Researcher: The site on DNA-binding protein HU poses a mixed chemical problem: a helix runs into a loop, offering small nonpolar patches and exposed backbone among amides and opposite charges. How does an antibody Fv fit such a surface?

Target: MTKDGLSEAVSNALGLNKKQGHEAVETVFDTIVKTLARGEEVAVSGFGSFRVTKRAARTGVNPRTGERIQIPASVRPKFRAGKVLKEAVK

Starting Fv: VH: QVQLVQSGAEVKKPGASVKVSCKASGYTFTDHGIHWVRQAPGQGLEWMGYINPGYGVIKYNEKFKGKATMTSDTSASTAYMELSSLRSDDTAVYYCARNKEFSLVIDYWGQGTTVTVSS VL: DIVMTQSPSTLSASVGDRVTITCKASQSIDNSLAWYQQKPGKAPKLLISDASKLESGVPSRFSGSGSGTEFTLTISSLQPDDFATYFCQQYDDLPWTFGQGTKLEIK

Predicted structure:
């Protein structure tokens, strides 16, 4: 399933042409991207949540060589599945 | 096996109405839309509209608004199309057909119902 | 409405021939095109979706190509079972519309 597939599903469900379905799906994901870029969470009740996780810069150790390394600060998008989604797949 | 089984042929006089049924089996009825397509004698195919039983959405081809009324009964896995104020140029084979799940592509067709309108 | 124009309207051919049927759209429909086969007294049968995707159970001698406004259905080696009427259909913009059909006849 791709973005085009999601778009076609929306068009089929709501009686929309393919362009309208595509625009709807693009708007959803663009909104998620923009919200996370601001550091804010997107929560979709019954499905899950999207958030940004921040990790501070730190000194670590290469477990294979024992060498000390610098690990830079990082920002990562994360998704956490909700109960309904987890139950649907088991 | 996916099947769409339509009601039998109808002969009507001008001004009457007719209700064609389309019973679905072999799949989850609410996961697929049902389209209605007509084919006049010796002619091509003409899309009349569709119903999505899962969402309760109905979309008519503008040409058939006021002529056709599409409904469904989810408990019976059956779609219906009623044609009103029949005229001789409504004589055609009427097909129901389903689209693929999550798709606009029509993949299975009923056997067709011949409606003949004659004075 | 998007007008779908097929050519030719009638095509005579022999078993073993390679045949090509063309469908033209009055505006771009990207790849939102299906091909159907219809035999006399029968409902249409889906052959090709998304311009080129062969449907399950359809013989590999059938193929589709094209995008935008011009599309072709090709049968690489015609079999007796292939004599029928062929329709294209667009599903890019409402209302959905069909081509007028191409009747493929023996000889």
């Amino acid at each position: 399933m791709t973005k085009d597939g999601l778009s076609e599903a929306v068009s089929n469900a709501l009686g929309l042409n393919k362009k309208q379905g595509h625009e709807a799906v693009e708007t959803v994901f663009d909104t998620i991207v923009k919200t996370l870029a601001r550091g804010e969470e997107v929560a979709v009740s019954g499905f899950g949540s999207f958030r940004v996780t921040k990790r501070a810069a730190r000194t670590g150790v290469n477990p294979r060589t024992g060498e000390r390394i610098q690990i830079p600060a990082s920002v990562r998008p994360k998704f956490r599945a909700g109960k309904v989604l987890k139950e649907a797949v088991k | 096996q996916v099947q769409l089984v339509q009601s039998g042929a109808e002969v009507k006089k001008p001004g009457a109405s007719v209700k064609v049924s389309c019973k679905a089996s072999g799949y989850t009825f609410t996961d697929h839309g049902i389209h209605w397509v007509r084919q006049a004698p010796g002619q091509g195919l003409e899309w009349m509209g569709y119903i999505n039983p899962g969402y309760g959405v109905i979309k008519y081809n503008e040409k058939f608004k006021g002529k056709a009324t599409m409904t469904s009964d989810t408990s019976a896995s059956t779609a219906y199309m009623e044609l009103s104020s029949l005229r001789s140029d409504d004589t055609a084979v009427y097909y129901c057909a389903r689209n693929k799940e999550f798709s606009l592509v029509i993949d299975y067709w009923g056997q067709g119902t011949t409606v003949t309108v004659s004075s | 409405d998007i007008v779908m124009t097929q050519s030719p309207s009638t095509l005579s051919a022999s078993v073993g021939d390679r045949v090509t049927i063309t469908c033209k759209a009055s505006q771009s429909i990207d790849n939102s095109l299906a091909w159907y086969q219809q035999k006399p007294g029968k409902a249409p049968k889906l052959l090709i979706s998304d311009a080129s995707k062969l449907e399950s159970g359809v013989p590999s001698r059938f193929s589709g190509s094209g995008s935008g406004t011009e599309f072709t259905l090709t049968i690489s080696s015609l079999q007796p079972d292939d004599f029928a009427t062929y329709f294209c259909q667009q599903y890019d913009d409402l209302p959905w519309t069909f081509g007028q059909g191409t009747k493929l006849e023996i000889k």

Modeller: All structures and binding effects here are computed, not measured. H: and L: mark the antibody's heavy and light chains, each numbered sequentially, and target residues have no prefix. Each variant is built on and compared with the reference, the best design so far.

Researcher: What does H:Y55W/H:V57T do?

Modeller: In CDR-H2, the tyrosine rests on A13 and the valine on L14. Predicted affinity rises, and this becomes the reference. Both contacts persist, and threonine adds a hydrogen bond to the A13 backbone. That bond or the broader ring could explain the gain.

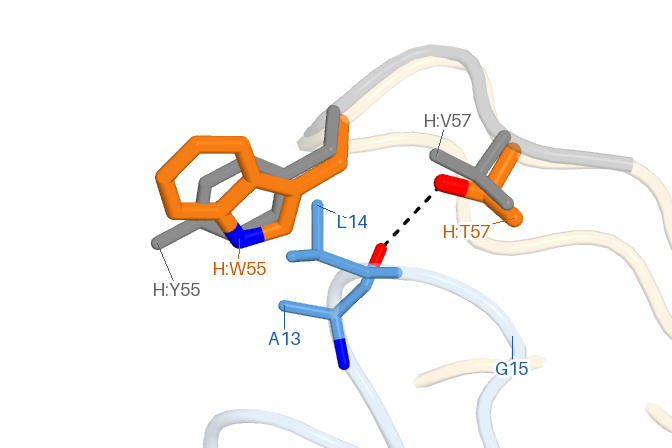
H:Y55W/H:V57T beside A13, L14 and G15, with old side chains gray, new ones orange and target residues blue. The close-ups each come from a single predicted structure, whose polar contacts are dashed; only those that persist from model to model count as bonds in the text.

Researcher: And H:W55I/L:D92S?

Modeller: The tryptophan covers A13, while L:D92 bonds to K18 backbone to backbone. The pair is expected to reduce affinity and is dropped. Those contacts survive and L:L94 gains a bond to N17, but H:N52 loses its bond to the N12 backbone and L:D93 its bond to N17. The cost may be indirect.

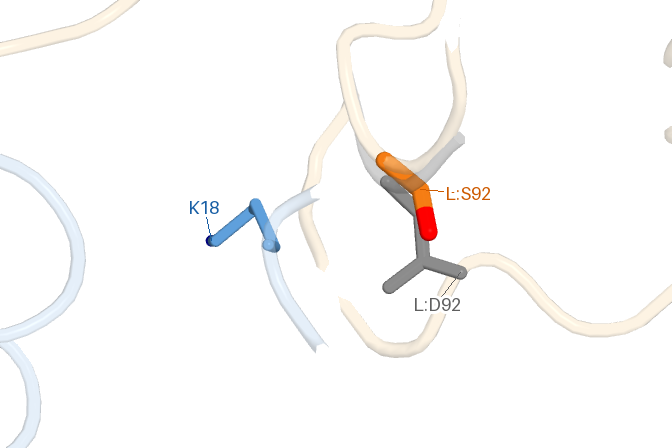
L:D92S beside K18.

Researcher: What about L:S32T?

Modeller: The serine hydrogen-bonds to K18. By the model, this variant is less likely to bind. Threonine leans on K18 without bonding, and H:L104 loses contact with that lysine, so the added methyl may disturb its placement.

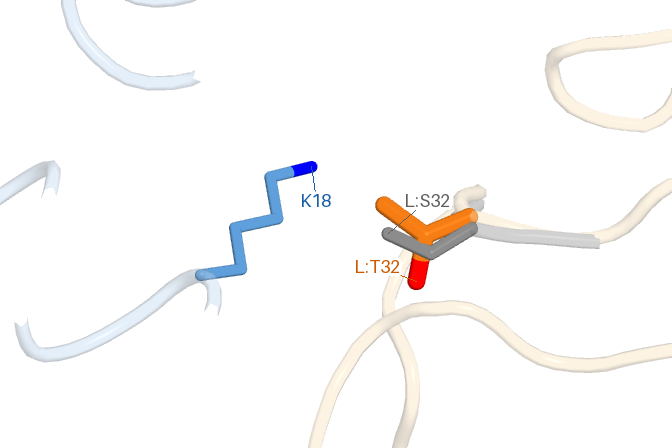
L:S32T beside K18.

Researcher: How does H:L104I/L:D50K fare?

Modeller: The CDR-H3 leucine nestles among E8, S11, N12 and K18, its backbone bonded to E8, while L:D50 puts a like charge near E8. Predicted affinity falls. Lysine scarcely reaches E8, and isoleucine loses S11, K18 and the backbone bond. Poorer packing may outweigh both the relieved repulsion and a new salt bridge from L:D30 to K18.

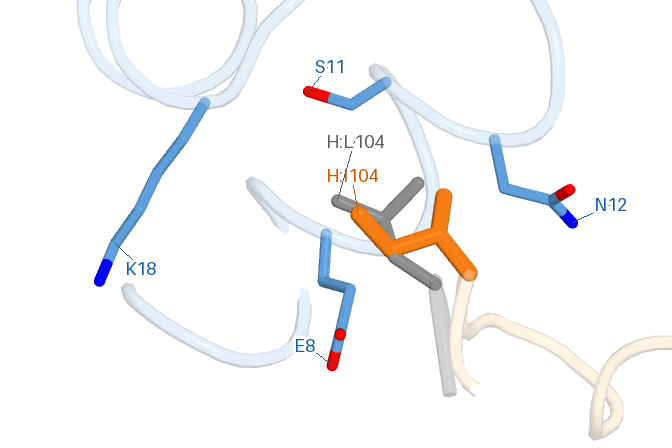
H:L104I among E8, S11, N12 and K18.

Researcher: And H:L104F alone?

Modeller: This replaces the same leucine between E8, S11, N12 and K18. Predicted affinity falls sharply, and no reliable pose emerges. The rigid ring is probably too bulky for that space.

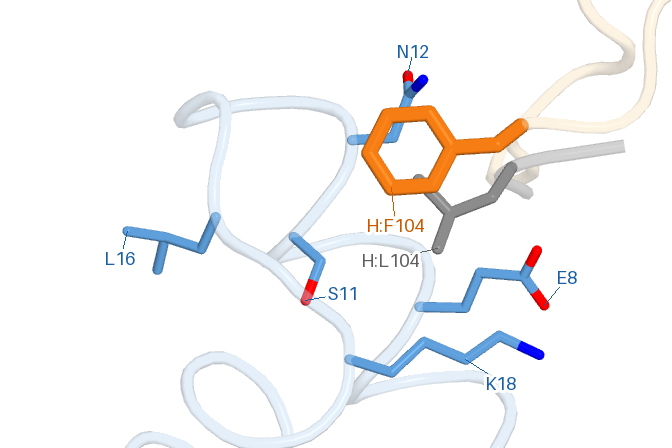
H:L104F among E8, S11, N12, L16 and K18.

Researcher: What comes of H:Y50N/H:N52T/L:D93T/L:L94V?

Modeller: H:Y50 bonds to the backbone of N12 and G15, and H:N52 to that of N12. L:D93 bonds to N17, and L:L94 touches L16. The variant is far less likely to bind, by the model, which cannot place it with confidence. Shorter side chains may fail to reach their partners, though no single edit can be blamed.

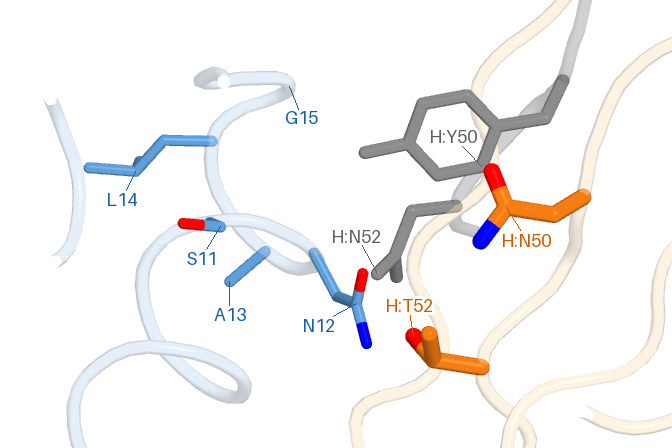
H:Y50N/H:N52T beside target residues S11 through G15.

Researcher: What about H:S103D/L:L94D?

Modeller: The serine bonds to E8, and the leucine lies against L16. These edits are expected to reduce affinity greatly, leaving no dependable pose. Either is plausibly costly: one carboxylate would face another, and the second would meet a nonpolar side chain.

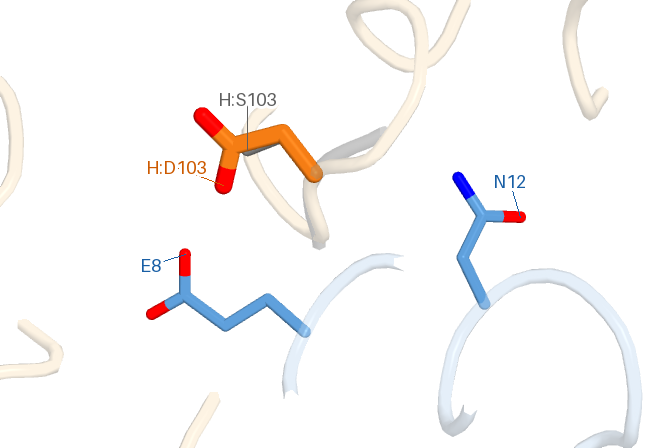
H:S103D beside E8 and N12.

Researcher: And L:L94F?

Modeller: The leucine's packing partner is L16. This edit is expected to enhance affinity and joins the reference. Phenylalanine spreads across G15, L16 and N17, while L:D93 settles against N17 and H:Y50 gains a bond to the S11 backbone. A flat ring seems to cover this loop better.

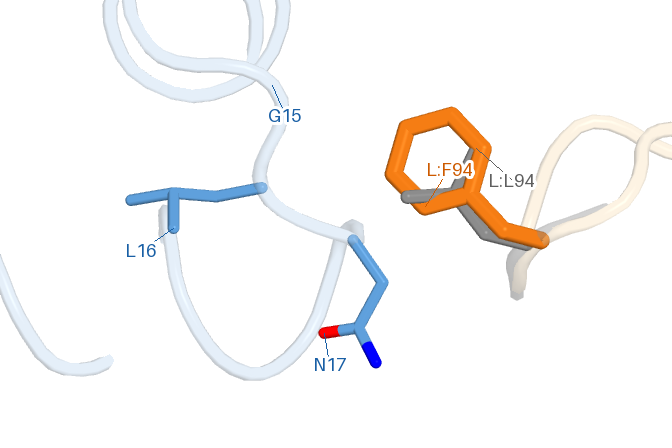
L:L94F beside G15, L16 and N17.

Researcher: What does L:D30S do?

Modeller: The aspartate has no lasting target contact in the reference. Predicted affinity is essentially unchanged, so the reference stays. Serine finds no steady partner either, which probably explains the indifference.

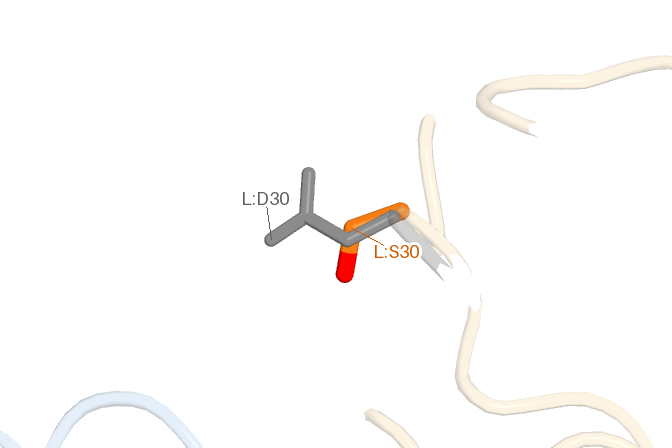
L:D30S, with no target residue near enough to draw.

Researcher: How about H:T57V/H:F102Y?

Modeller: The threonine bonds to the A13 backbone and touches L14, and the phenylalanine lies on M1 and A9. Predicted affinity falls. Tyrosine keeps that packing and adds a backbone bond with A9, but valine loses the A13 bond, and H:N52 loses one to N12. The missing threonine hydroxyl is a plausible cause, though not an isolated one.

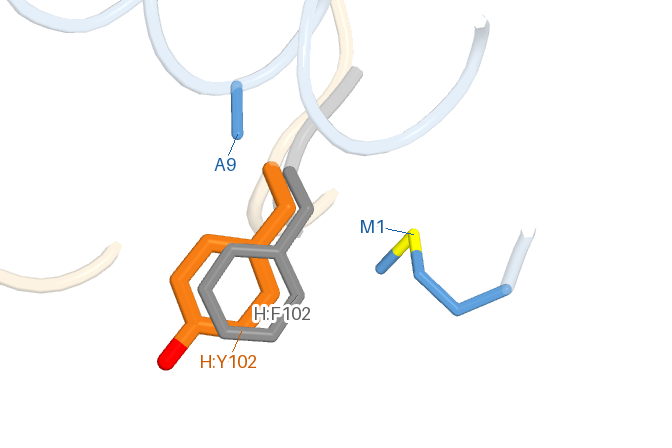
H:F102Y beside M1 and A9.

Researcher: And H:W55V?

Modeller: The tryptophan sits over A13. The model makes this variant less likely to bind. Valine still touches A13, but H:N52 loses its bond to the N12 backbone, as in the variant with isoleucine here. A large ring may help hold that neighbour in position.

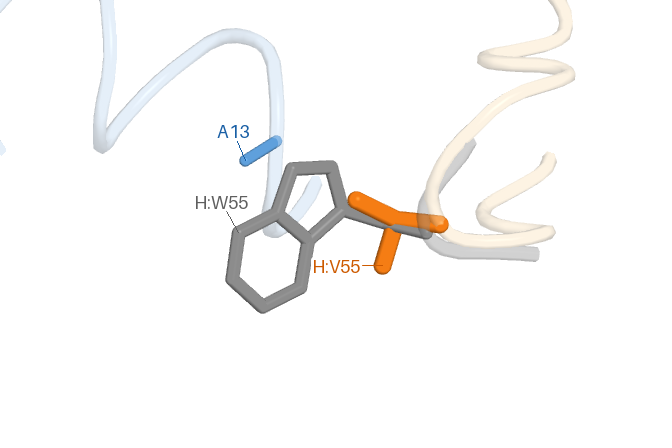
H:W55V beside A13.

Researcher: What happens with H:N52D/H:F102L/H:S103F/H:L104I?

Modeller: H:N52 bonds to N12, H:F102 covers M1 and A9, H:S103 bonds to E8, and H:L104 sits among E8, S11, N12 and K18. Predicted affinity falls steeply. With no trustworthy pose, the causes cannot be separated, but much of the contact with the helix is altered at once.

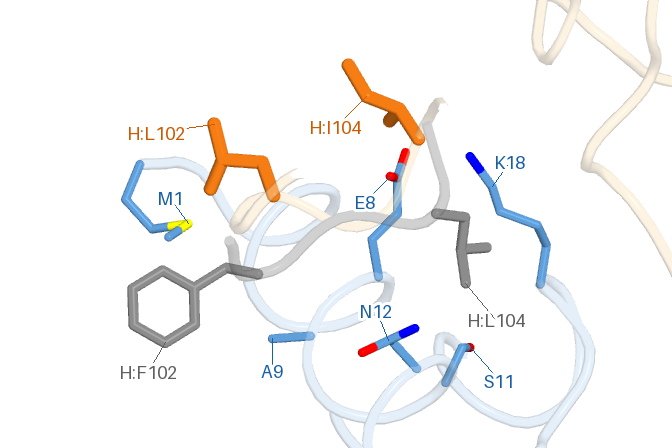
H:L104I/H:F102L laid onto the reference pose, near M1, E8, A9, S11, N12 and K18.

Researcher: And H:L104A?

Modeller: The leucine spans from E8, S11 and N12 to K18. This edit is expected to reduce affinity severely. Alanine keeps only the backbone bond to E8. Bonds from H:Y50 to S11 and from H:N52 to N12 also vanish, although L:D30 gains a salt bridge to K18. Leucine's bulk apparently supports the surrounding polar contacts.

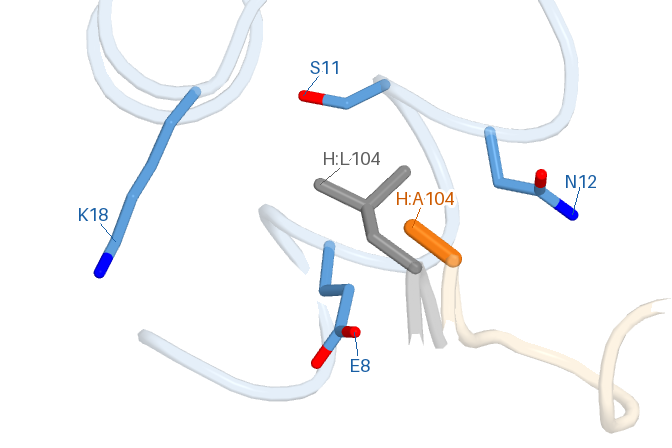
H:L104A among E8, S11, N12 and K18.

Researcher: What about H:H32S/H:W55Y/H:N99D/L:W96Y?

Modeller: H:W55 touches A13 and H:N99 bonds to N12, while the other two lack steady target contacts. By the model, binding is far less likely, and the pose is unresolved. A new charge beside N12 might be responsible, but the edits are confounded.

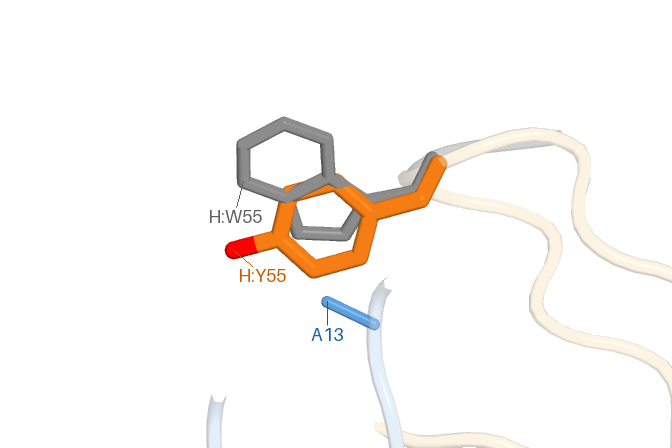
H:W55Y laid onto the reference pose, beside A13.

Researcher: How does H:F102W/H:S103G/L:S32G/L:W96Y fare?

Modeller: H:F102 covers M1 and A9, H:S103 bonds to E8, L:S32 bonds to K18, and L:W96 has no steady target partner. Predicted affinity rises, and all four edits enter the reference. H:W102 rests on A9 and bonds to it backbone to backbone. The glycines only graze the target, L:Y96 makes no lasting contact, and L:N31 now bonds to K18. Glycine may let the loops settle differently, but no edit can be credited alone.

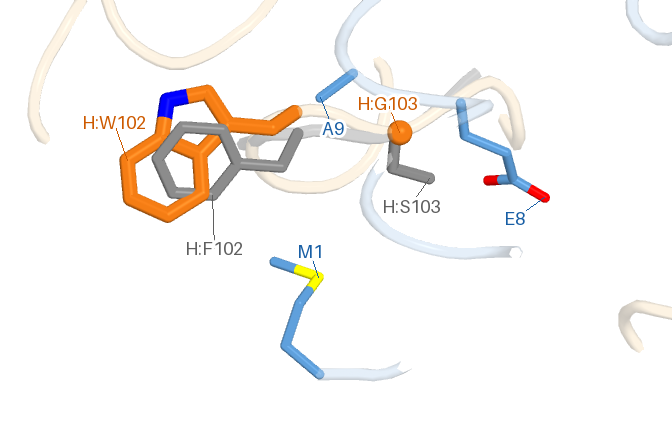
H:F102W/H:S103G beside M1, E8 and A9.

Researcher: And H:T57F?

Modeller: The threonine touches A13 and L14 and bonds to the A13 backbone. The edit is expected to reduce affinity. Phenylalanine extends the packing to G15 but loses the bond. As the valine variant also suggests, a hydroxyl seems worth more here than nonpolar surface.

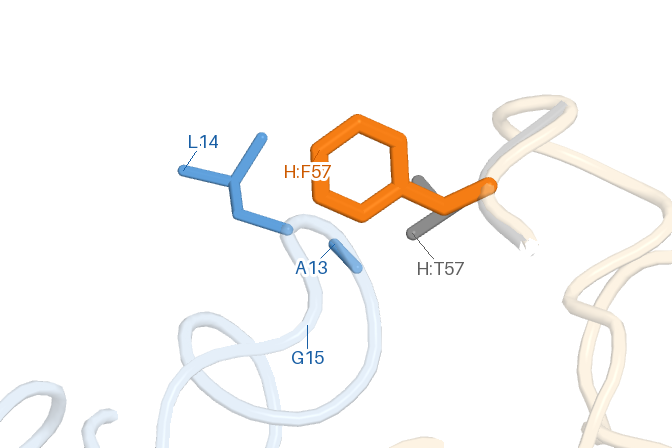
H:T57F beside A13, L14 and G15.

Researcher: What does H:Y50V/H:N52L do?

Modeller: The tyrosine bonds to the backbone of S11, N12 and G15, and the asparagine to both backbone and side chain of N12. Predicted affinity falls a long way, with no convincing pose. Neither new side chain can hydrogen-bond, which probably leaves those target groups without partners.

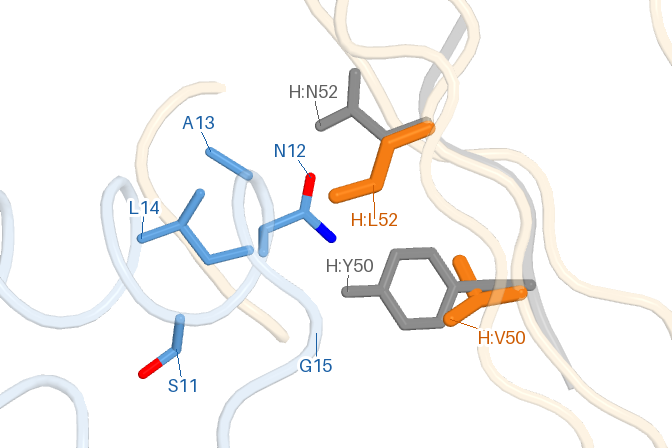
H:Y50V/H:N52L laid onto the reference pose, beside S11 through G15.

Researcher: And H:G33Y/H:K59Q/H:W102V/L:Y91N?

Modeller: H:G33, H:K59 and L:Y91 just brush N12, G15 and K18 respectively, while H:W102 lies on A9 and bonds to its backbone. This variant is much less likely to bind, by the model, and has no credible pose. Crowding near N12 or lost cover over A9 could contribute.

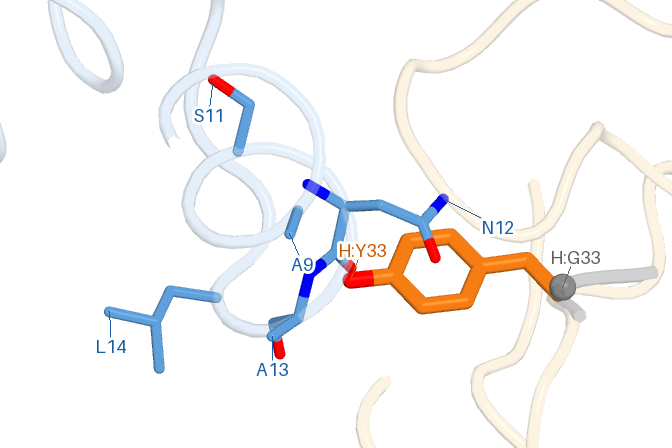
H:G33Y laid onto the reference pose, near A9 and S11 through L14.

Researcher: Which design is best overall?

Modeller: It carries H:Y55W/H:V57T/H:F102W/H:S103G/L:S32G/L:L94F/L:W96Y. By the model it is far more likely to bind than the start, though its predicted interface is only moderately confident.

Final Fv: VH: QVQLVQSGAEVKKPGASVKVSCKASGYTFTDHGIHWVRQAPGQGLEWMGYINPGWGTIKYNEKFKGKATMTSDTSASTAYMELSSLRSDDTAVYYCARNKEWGLVIDYWGQGTTVTVSS VL: DIVMTQSPSTLSASVGDRVTITCKASQSIDNGLAWYQQKPGKAPKLLISDASKLESGVPSRFSGSGSGTEFTLTISSLQPDDFATYFCQQYDDFPYTFGQGTKLEIK

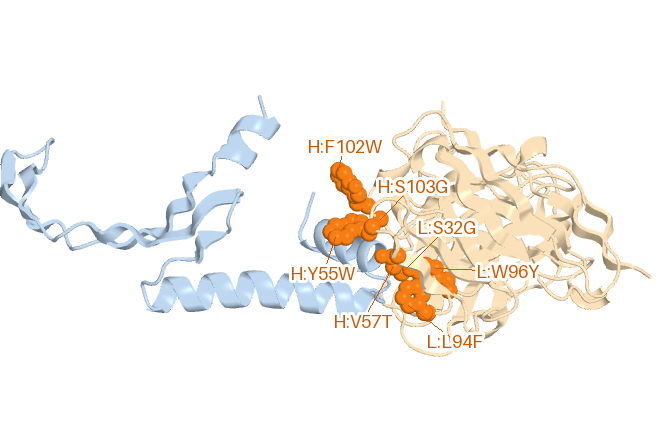
The final complex, with the target pale blue, the binder pale orange and side chains that differ from the start as orange spheres.

Researcher: What does this target want from a binder?

Modeller: The predictions favor leucine at H:104, fitted among E8, S11, N12 and K18, with H:Y50, H:N52 and H:N99 hydrogen-bonding around N12. They favor a small hydroxyl side chain at H:57 for the A13 backbone, and aromatic rings at H:55 over A13 and at L:94 across G15 to N17. Tryptophan at H:102 over A9 and glycines at H:103 and L:32 are supported only as a group, together with L:Y96.

They disfavor shrinking or enlarging H:104, small branched residues at H:55, threonine at L:32, and trading the CDR-H2 hydrogen bonds for nonpolar contact. Less certainly, since those edits come in combinations, they also argue against new acidic side chains facing E8, N12 or L16.